# Designing a minibinder against a GINS subunit domain-containing protein

The target is a GINS subunit domain-containing protein from the TACK group.

Target sequence: MDKNKSNSEIELLKRLVKFQLVEVVTNVNLDPIKTATFSLDRKIRDSKIKVPLWLAEELLKDGKVRVSESLFSWLNQVLWKEKAKFDKKGASISKQDDKFYPNIFLIEAALKYDKTLGFDENTITNVKNLIRLIINKRVEAIVRMAESGDTRLFDKLTPEEKVLYKNIRNILENWMEFTGVEEL

Starting binder sequence: MTLEEAIELLDAIPPMPAKDEGDLERGAIVISAIREAEQSENIDENLESLEDDPEFQEAYDYFDKEMKK

Predicted complex (target, then binder):
Amino acid sequence: MDKNKSNSEIELLKRLVKFQLVEVVTNVNLDPIKTATFSLDRKIRDSKIKVPLWLAEELLKDGKVRVSESLFSWLNQVLWKEKAKFDKKGASISKQDDKFYPNIFLIEAALKYDKTLGFDENTITNVKNLIRLIINKRVEAIVRMAESGDTRLFDKLTPEEKVLYKNIRNILENWMEFTGVEEL
Amino acid sequence: MTLEEAIELLDAIPPMPAKDEGDLERGAIVISAIREAEQSENIDENLESLEDDPEFQEAYDYFDKEMKK
Repeated sequence: MDKNKSNSEIELLKRLVKFQLVEVVTNVNLDPIKTATFSLDRKIRDSKIKVPLWLAEELLKDGKVRVSESLFSWLNQVLWKEKAKFDKKGASISKQDDKFYPNIFLIEAALKYDKTLGFDENTITNVKNLIRLIINKRVEAIVRMAESGDTRLFDKLTPEEKVLYKNIRNILENWMEFTGVEEL
Repeated sequence: MTLEEAIELLDAIPPMPAKDEGDLERGAIVISAIREAEQSENIDENLESLEDDPEFQEAYDYFDKEMKK
């Protein structure tokens, strides 16, 4: 179990993110949706609604919702915030809100299923590369923090990223115990 | 509960139809408790402590039975 504990915590995190609310816009009238974990009253076409990410993904697949333009404006704002940090040796990141990963995953689902976007292949590729750049730079900072044990930037991590940090830190500490160097 | 029990629960319940408003309350109880445990420093200890919470245990037992139907 301990060898796979970090994988299990990430797997739990993947499920918990699916319950976070994201914003979509209806393409059709929606009948009420009643599940054990979420309830939505009848909605008319072109309504802005907040639904769990798992439901947003299903409604996108069925063509019943679309993402709003504000989602891509939000992504550009994220990039602008992180660009100010990129010129340093991967040592710094910006504080992001709790919707950072849910919104990233919603964008990824929209790129796959939202036919109303009208993006050509170059635009889709550019958005994917932008997401990859942002995530890779944040991972570099998280790994550096875990290596050094320096927690000055810990409050800038999202809840999901704090899980990653703790698991990396744990693995590294166990390795240092294995080597015995700390008893020298 | 264990991490694997929490994962199994969260896989099964998102699309589960509500039979009444009590299901929504049970869903809210289990999701919020597991989320709070995940955000803490020692997730295993905090998940285990949910066994001492009768409100959580009632909701979990309900869904565990529904998953096995």

All structures and outcomes here come from computer predictions, and real binding may differ.

## The first two helices

What happens with I7→S + R35→Q? Predicted affinity is lower, so the starting design remains the incumbent. In the binder's first helix, I7 lies against target S8, E11, L12 and R15, while the small, polar serine keeps only R15. In its second helix, R35 hydrogen-bonds to the backbone of target L16, whereas glutamine just grazes L16 and F19. The lost hydrophobic coverage is a plausible cause, though neither mutation is tested alone.

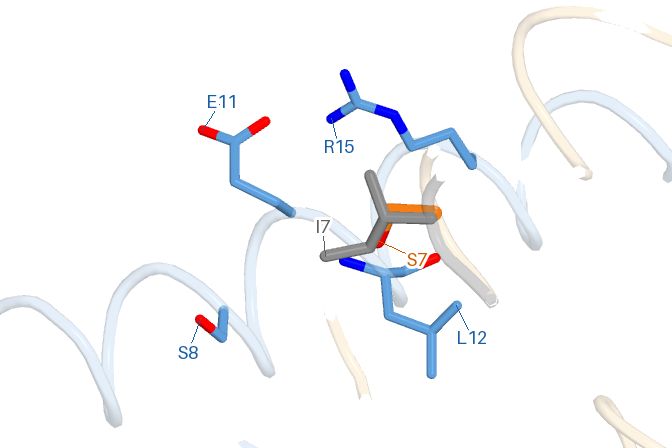
I7→S beside target S8, E11, L12 and R15, with the old side chain in gray, the new one in orange and target residues in blue. Dashes in these pictures mark polar contacts in a single prediction; the text counts only contacts that most of the models share.

How does D11→N + R35→Y fare? It lowers predicted affinity. Binder D11, in the first helix, forms a salt bridge with target R15, which neutral asparagine replaces with a hydrogen bond. Tyrosine rests on target L16 without arginine's bond to the backbone, and binder I7 loses touch with R15. New contacts with target P159 and V163 apparently do not make up for these losses.

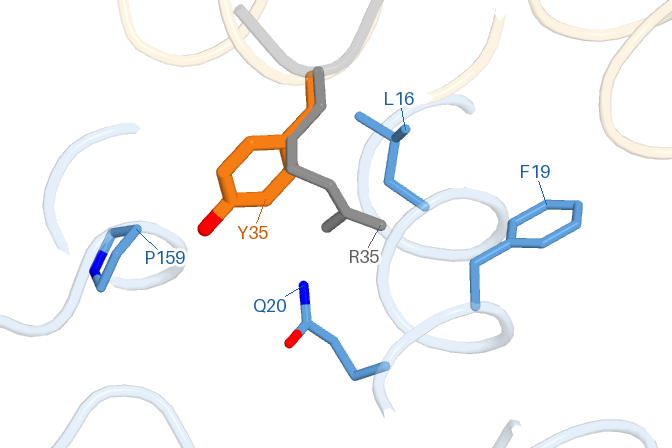
R35→Y with target L16, F19, Q20 and P159.

## The binder's loops and their neighbors

What does A18→L do? Predicted affinity falls sharply. Binder A18, in the loop after the first helix, sits against a target strand at K34 and T35 and makes a backbone-to-backbone hydrogen bond with K34. The leucine variant cannot be placed reliably on the target, so there are no trustworthy new contacts to explain the fall.

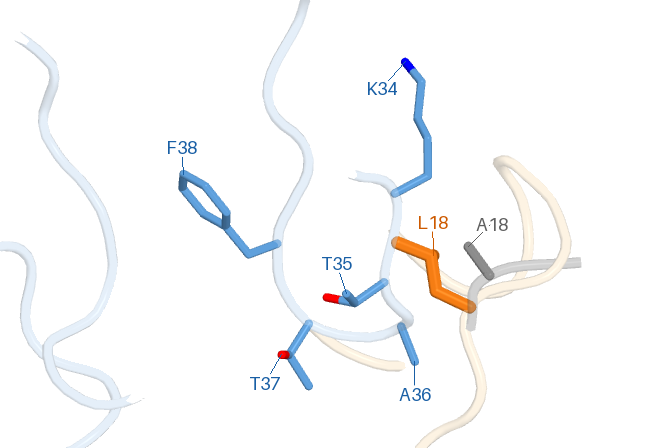
A18→L laid onto the earlier design's pose, with target K34, T35, A36, T37 and F38.

Does E41→D make a difference? Predicted affinity is essentially unchanged, and the incumbent stays. Binder E41, in the loop after the second helix, only brushes target K166. The shorter aspartate forms a salt bridge with that lysine, but an ion pair at the rim may gain little over leaving both charges in water.

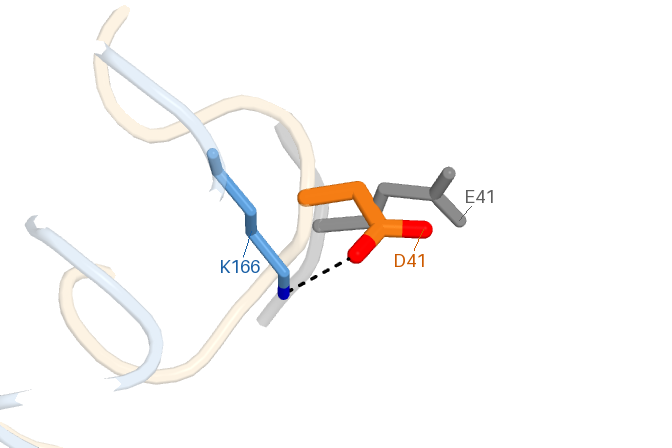
E41→D next to target K166.

What about E4→F + M16→R? This variant has lower predicted affinity. Near the start of the binder, E4 skims target S8, and phenylalanine finds no lasting partner. In the binder's first loop, arginine keeps the backbone hydrogen bond that M16 makes with target A36. So little changes that the contacts do not explain the decline.

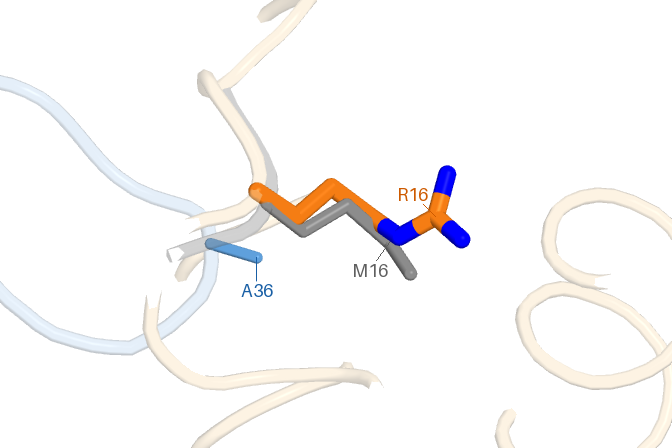
M16→R next to target A36.

## Along the first helix

What comes of P14→Q? Predicted affinity is higher, and the variant becomes the incumbent. Binder position 14, at the end of the first helix, lies against the aromatic rings of target F19 and W54. Glutamine keeps these contacts and its backbone gains a hydrogen bond to target T37, while binder M16 settles against target A36. Removing proline's rigid ring may let this stretch fit the target more closely.

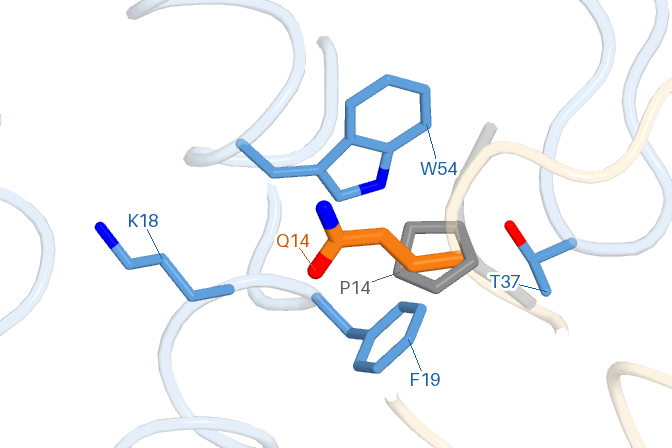
P14→Q among target K18, F19, T37 and W54.

How does L3→V compare with the new incumbent? Predicted affinity is about level, so the mutation is not kept. Binder L3 touches S8, E9 and L12 on the target's first helix. The shorter valine gives up E9 but holds the other contacts, and binder E4 picks up a hydrogen bond to S8. This end of the binder seems to tolerate a smaller hydrophobic group.

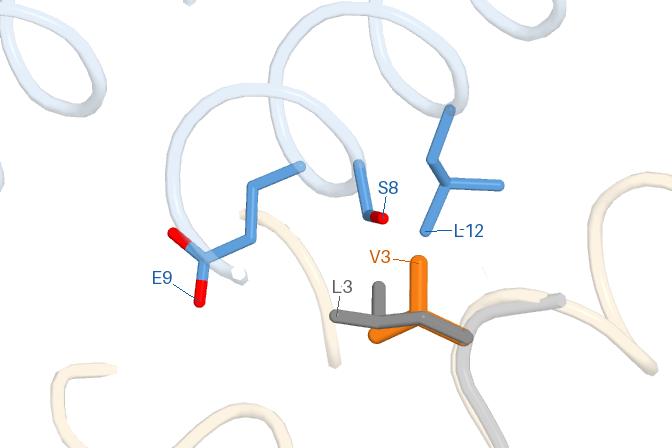
L3→V against target S8, E9 and L12.

What is the effect of Q14→P + I43→A? Predicted affinity drops. The restored proline still meets target F19 and W54, but its backbone hydrogen bond goes to target T35 instead of T37. In the binder's third helix, trimming I43 to alanine removes most of its contact with target E9. The result agrees with the earlier preference for glutamine over proline, although the alanine may also contribute.

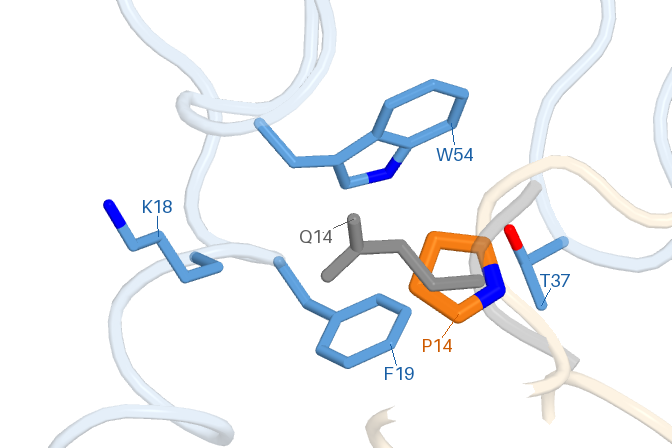
Q14→P among target K18, F19, T37 and W54.

And I13→N + Q14→I? Predicted affinity is much lower. Binder I13 rests on target T37, whereas the polar asparagine makes only glancing contact there and with target A36. Isoleucine at binder position 14 still touches target F19 and W54, but the backbone bond to T37 disappears. Binder R35 also stops leaning on target L16. Both mutations loosen the hold around T37, which may account for the size of the loss.

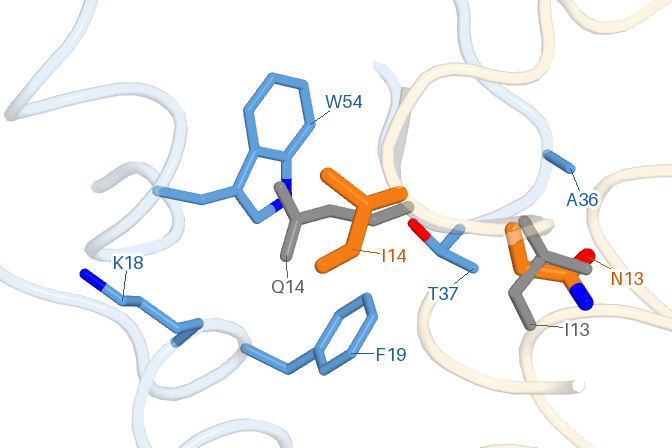
Q14→I + I13→N with target K18, F19, A36, T37 and W54.

## Around target L16 and F19

What does R35→K change? Predicted affinity hardly moves, and the incumbent is retained. Binder R35 both lies against target L16 and hydrogen-bonds to its backbone. Lysine keeps the positive charge but only grazes target L16 and Q20. Arginine's hydrogen bond therefore looks dispensable, which suggests that its loss was not the main problem in the earlier paired mutations.

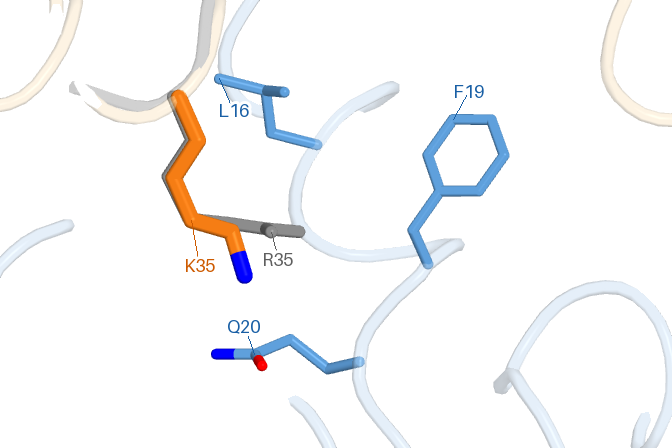
R35→K near target L16, F19 and Q20.

How does L10→F + Q14→Y turn out? The pair gives lower predicted affinity. Phenylalanine keeps binder L10's contacts with target R15, L16 and F19 and adds L12. Tyrosine preserves those of binder Q14, including the backbone bond to target T37. Nearby, however, binder I34 and R35 lose their packing against target L16, and binder D11 loses its packing against R15. The bulky rings may hold their neighbors away from the surface.

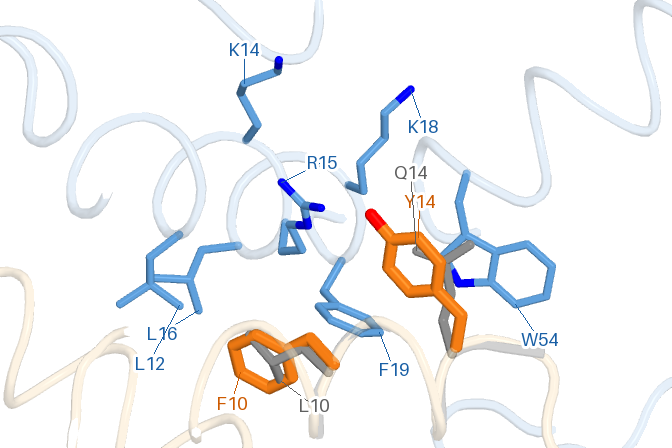
Q14→Y + L10→F with target L12, R15, L16, F19 and W54.

What happens with I31→D? Predicted affinity plunges. Binder I31, in the second helix, spans target F19 and T37, and aspartate retains only F19. The chemistry probably matters more than the missing contact. A carboxylate pressed against a hydrophobic ring must give up some of its water without a compensating partner, and aspartate also supports a helix poorly.

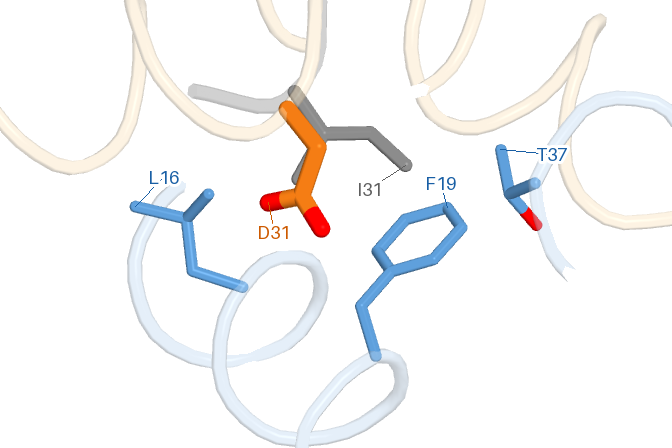
I31→D beside target L16, F19 and T37.

## The second helix and its flanking loops

What does E41→D do now that the binder carries Q14? Predicted affinity again shows no real change, and the mutation is left out. This time aspartate, like the glutamate it replaces, makes only slight contact with target K166. The earlier salt bridge does not recur, suggesting a loose pairing.

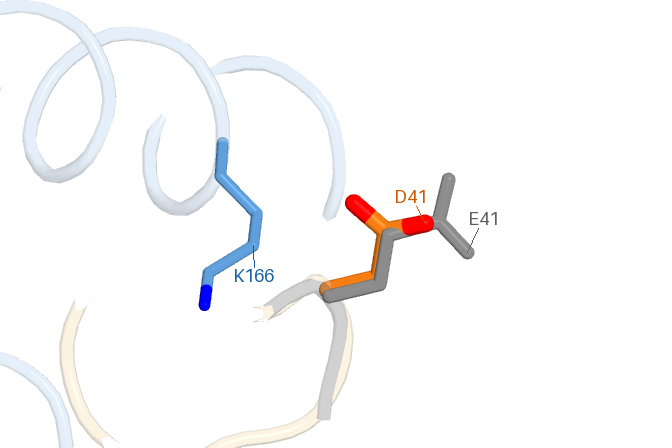
E41→D near target K166.

What follows from P17→K + G27→H? Predicted affinity is far lower. Lysine in the binder's first loop skims target K34, T35 and A36, just as proline does. In the second helix, G27 hardly reaches target A36, while histidine presses against A36 and T37 and hydrogen-bonds to the T37 backbone. Meanwhile, binder A18 loses its bond to target K34, binder I31 leaves T37, and binder F63 leaves A36. Histidine may crowd this spot, or the loop may need proline's stiffness, but the contacts cannot settle which.

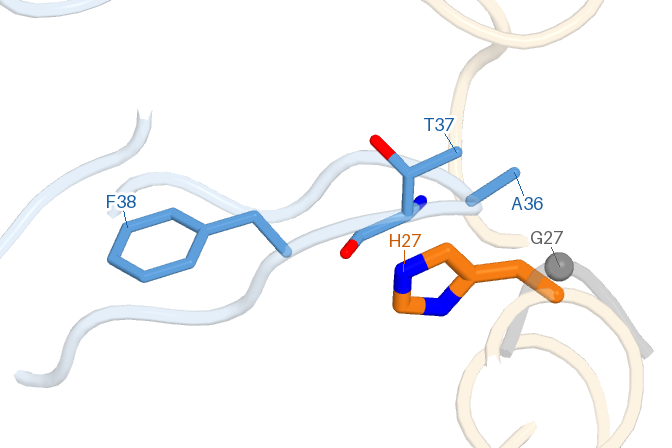
G27→H with target A36, T37 and F38.

How does G27→S + E38→L do? It raises predicted affinity, and both mutations pass into the new incumbent. Serine hydrogen-bonds to the backbone of target A36 and touches T37. Farther along the second helix, binder E38 had placed a charge against target L12 and L16. Leucine suits that hydrophobic patch and extends the contact to target E9, L13 and V163, while binder A6 now meets L12. Either mutation could be responsible for the gain.

Binder A18, I31 and F63 lose the same contacts as in the histidine variant, so those losses alone are unlikely to explain that variant's steep decline.

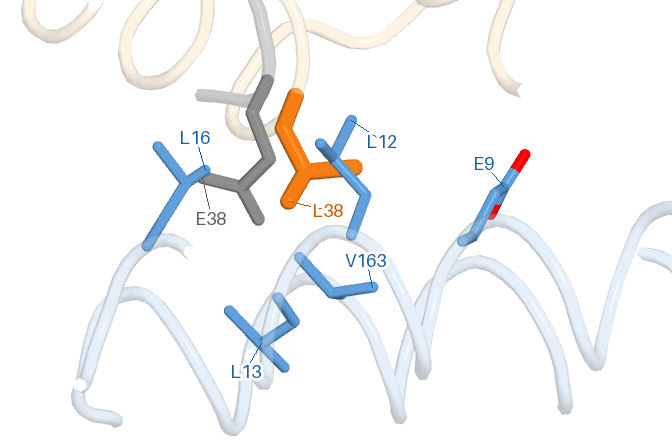
E38→L among target E9, L12, L13, L16 and V163.

## The edges of the interface

Does L3→I shift anything? Predicted affinity is much the same, so the binder keeps L3. Like valine before it, isoleucine holds target S8 and L12 and lets go of E9. The exact shape of this aliphatic side chain appears to matter little.

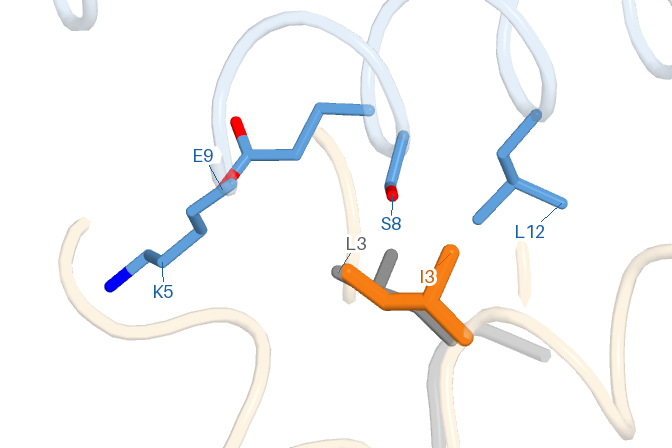
L3→I with target K5, S8, E9 and L12.

What does A18→L + E41→D give on this incumbent? Predicted affinity holds steady, and neither mutation is adopted. Leucine lies against target K34 and T35 and restores the backbone hydrogen bond to K34, while aspartate remains a marginal neighbor of target K166. A18→L was very costly in the starting design, so its effect seems to depend on the surrounding sequence. The contacts do not reveal which difference makes it tolerable here.

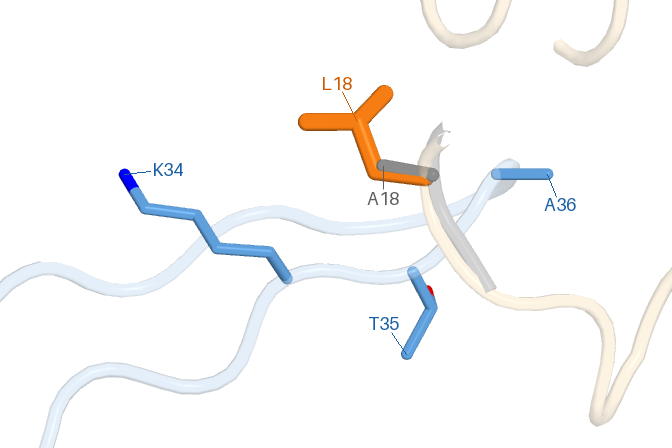
A18→L beside target K34, T35 and A36.

What about R35→E + D44→N? Predicted affinity is comparable, leaving the incumbent in place. Glutamate still lies against target L16 but lacks arginine's bond to its backbone. In the binder's third helix, asparagine gives up D44's salt bridge with target K5. New hydrogen bonds link the backbone of binder L38 to target K166, and binder Q39 to the backbone of target P159. These may offset the losses, or the original polar contacts may simply be worth little.

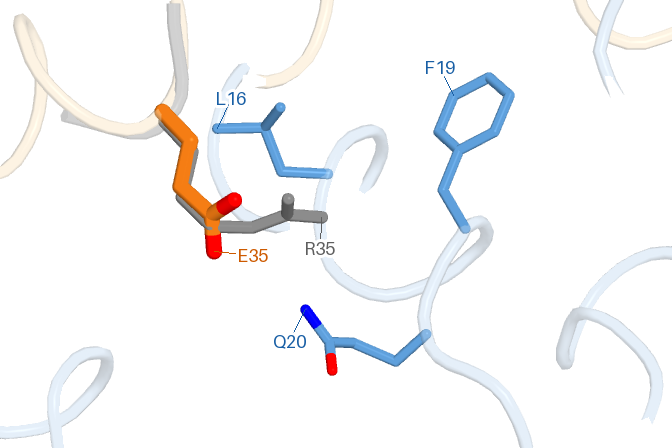
R35→E near target L16, F19 and Q20.

## The whole interface

The best design carries P14→Q + G27→S + E38→L. Its predicted affinity is far higher than the starting design's, and its interface is modelled with confidence.

Final binder sequence: MTLEEAIELLDAIQPMPAKDEGDLERSAIVISAIREALQSENIDENLESLEDDPEFQEAYDYFDKEMKK

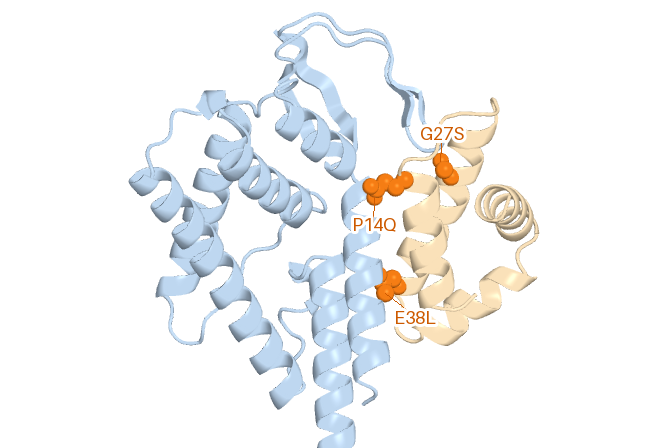
The final complex, with the target in pale blue, the binder in pale orange and side chains that differ from the start as orange spheres.

The predictions favor hydrophobic coverage of the target's L12, L16 and F19, supplied by binder I7, L10, I31, I34 and L38. The clearest evidence is at binder position 31, where aspartate alone is very costly. The cases for I7 and L38, and for binder D11 as a negative partner to target R15, rest on paired mutations.

Beside target F19 and W54, glutamine is favored over proline at binder position 14, although its backbone bond to target T37 is not evident in the final model. Around target A36 and T37, the favored arrangement has a hydrophobic side chain at binder position 13, a backbone hydrogen bond from position 16 and a small hydrogen-bond donor at position 27.

The edges allow more freedom. Binder position 3 accepts leucine, valine or isoleucine, position 41 takes either acid, and position 35 tolerates lysine or, alongside D44→N, glutamate. Leucine at binder position 18 is a risk that depends on context.

Above all, the predictions argue against putting charge on the target's hydrophobic patch. They also advise caution with added rings at binder positions 10, 14 and 27, where variants gain local contacts yet lose predicted affinity.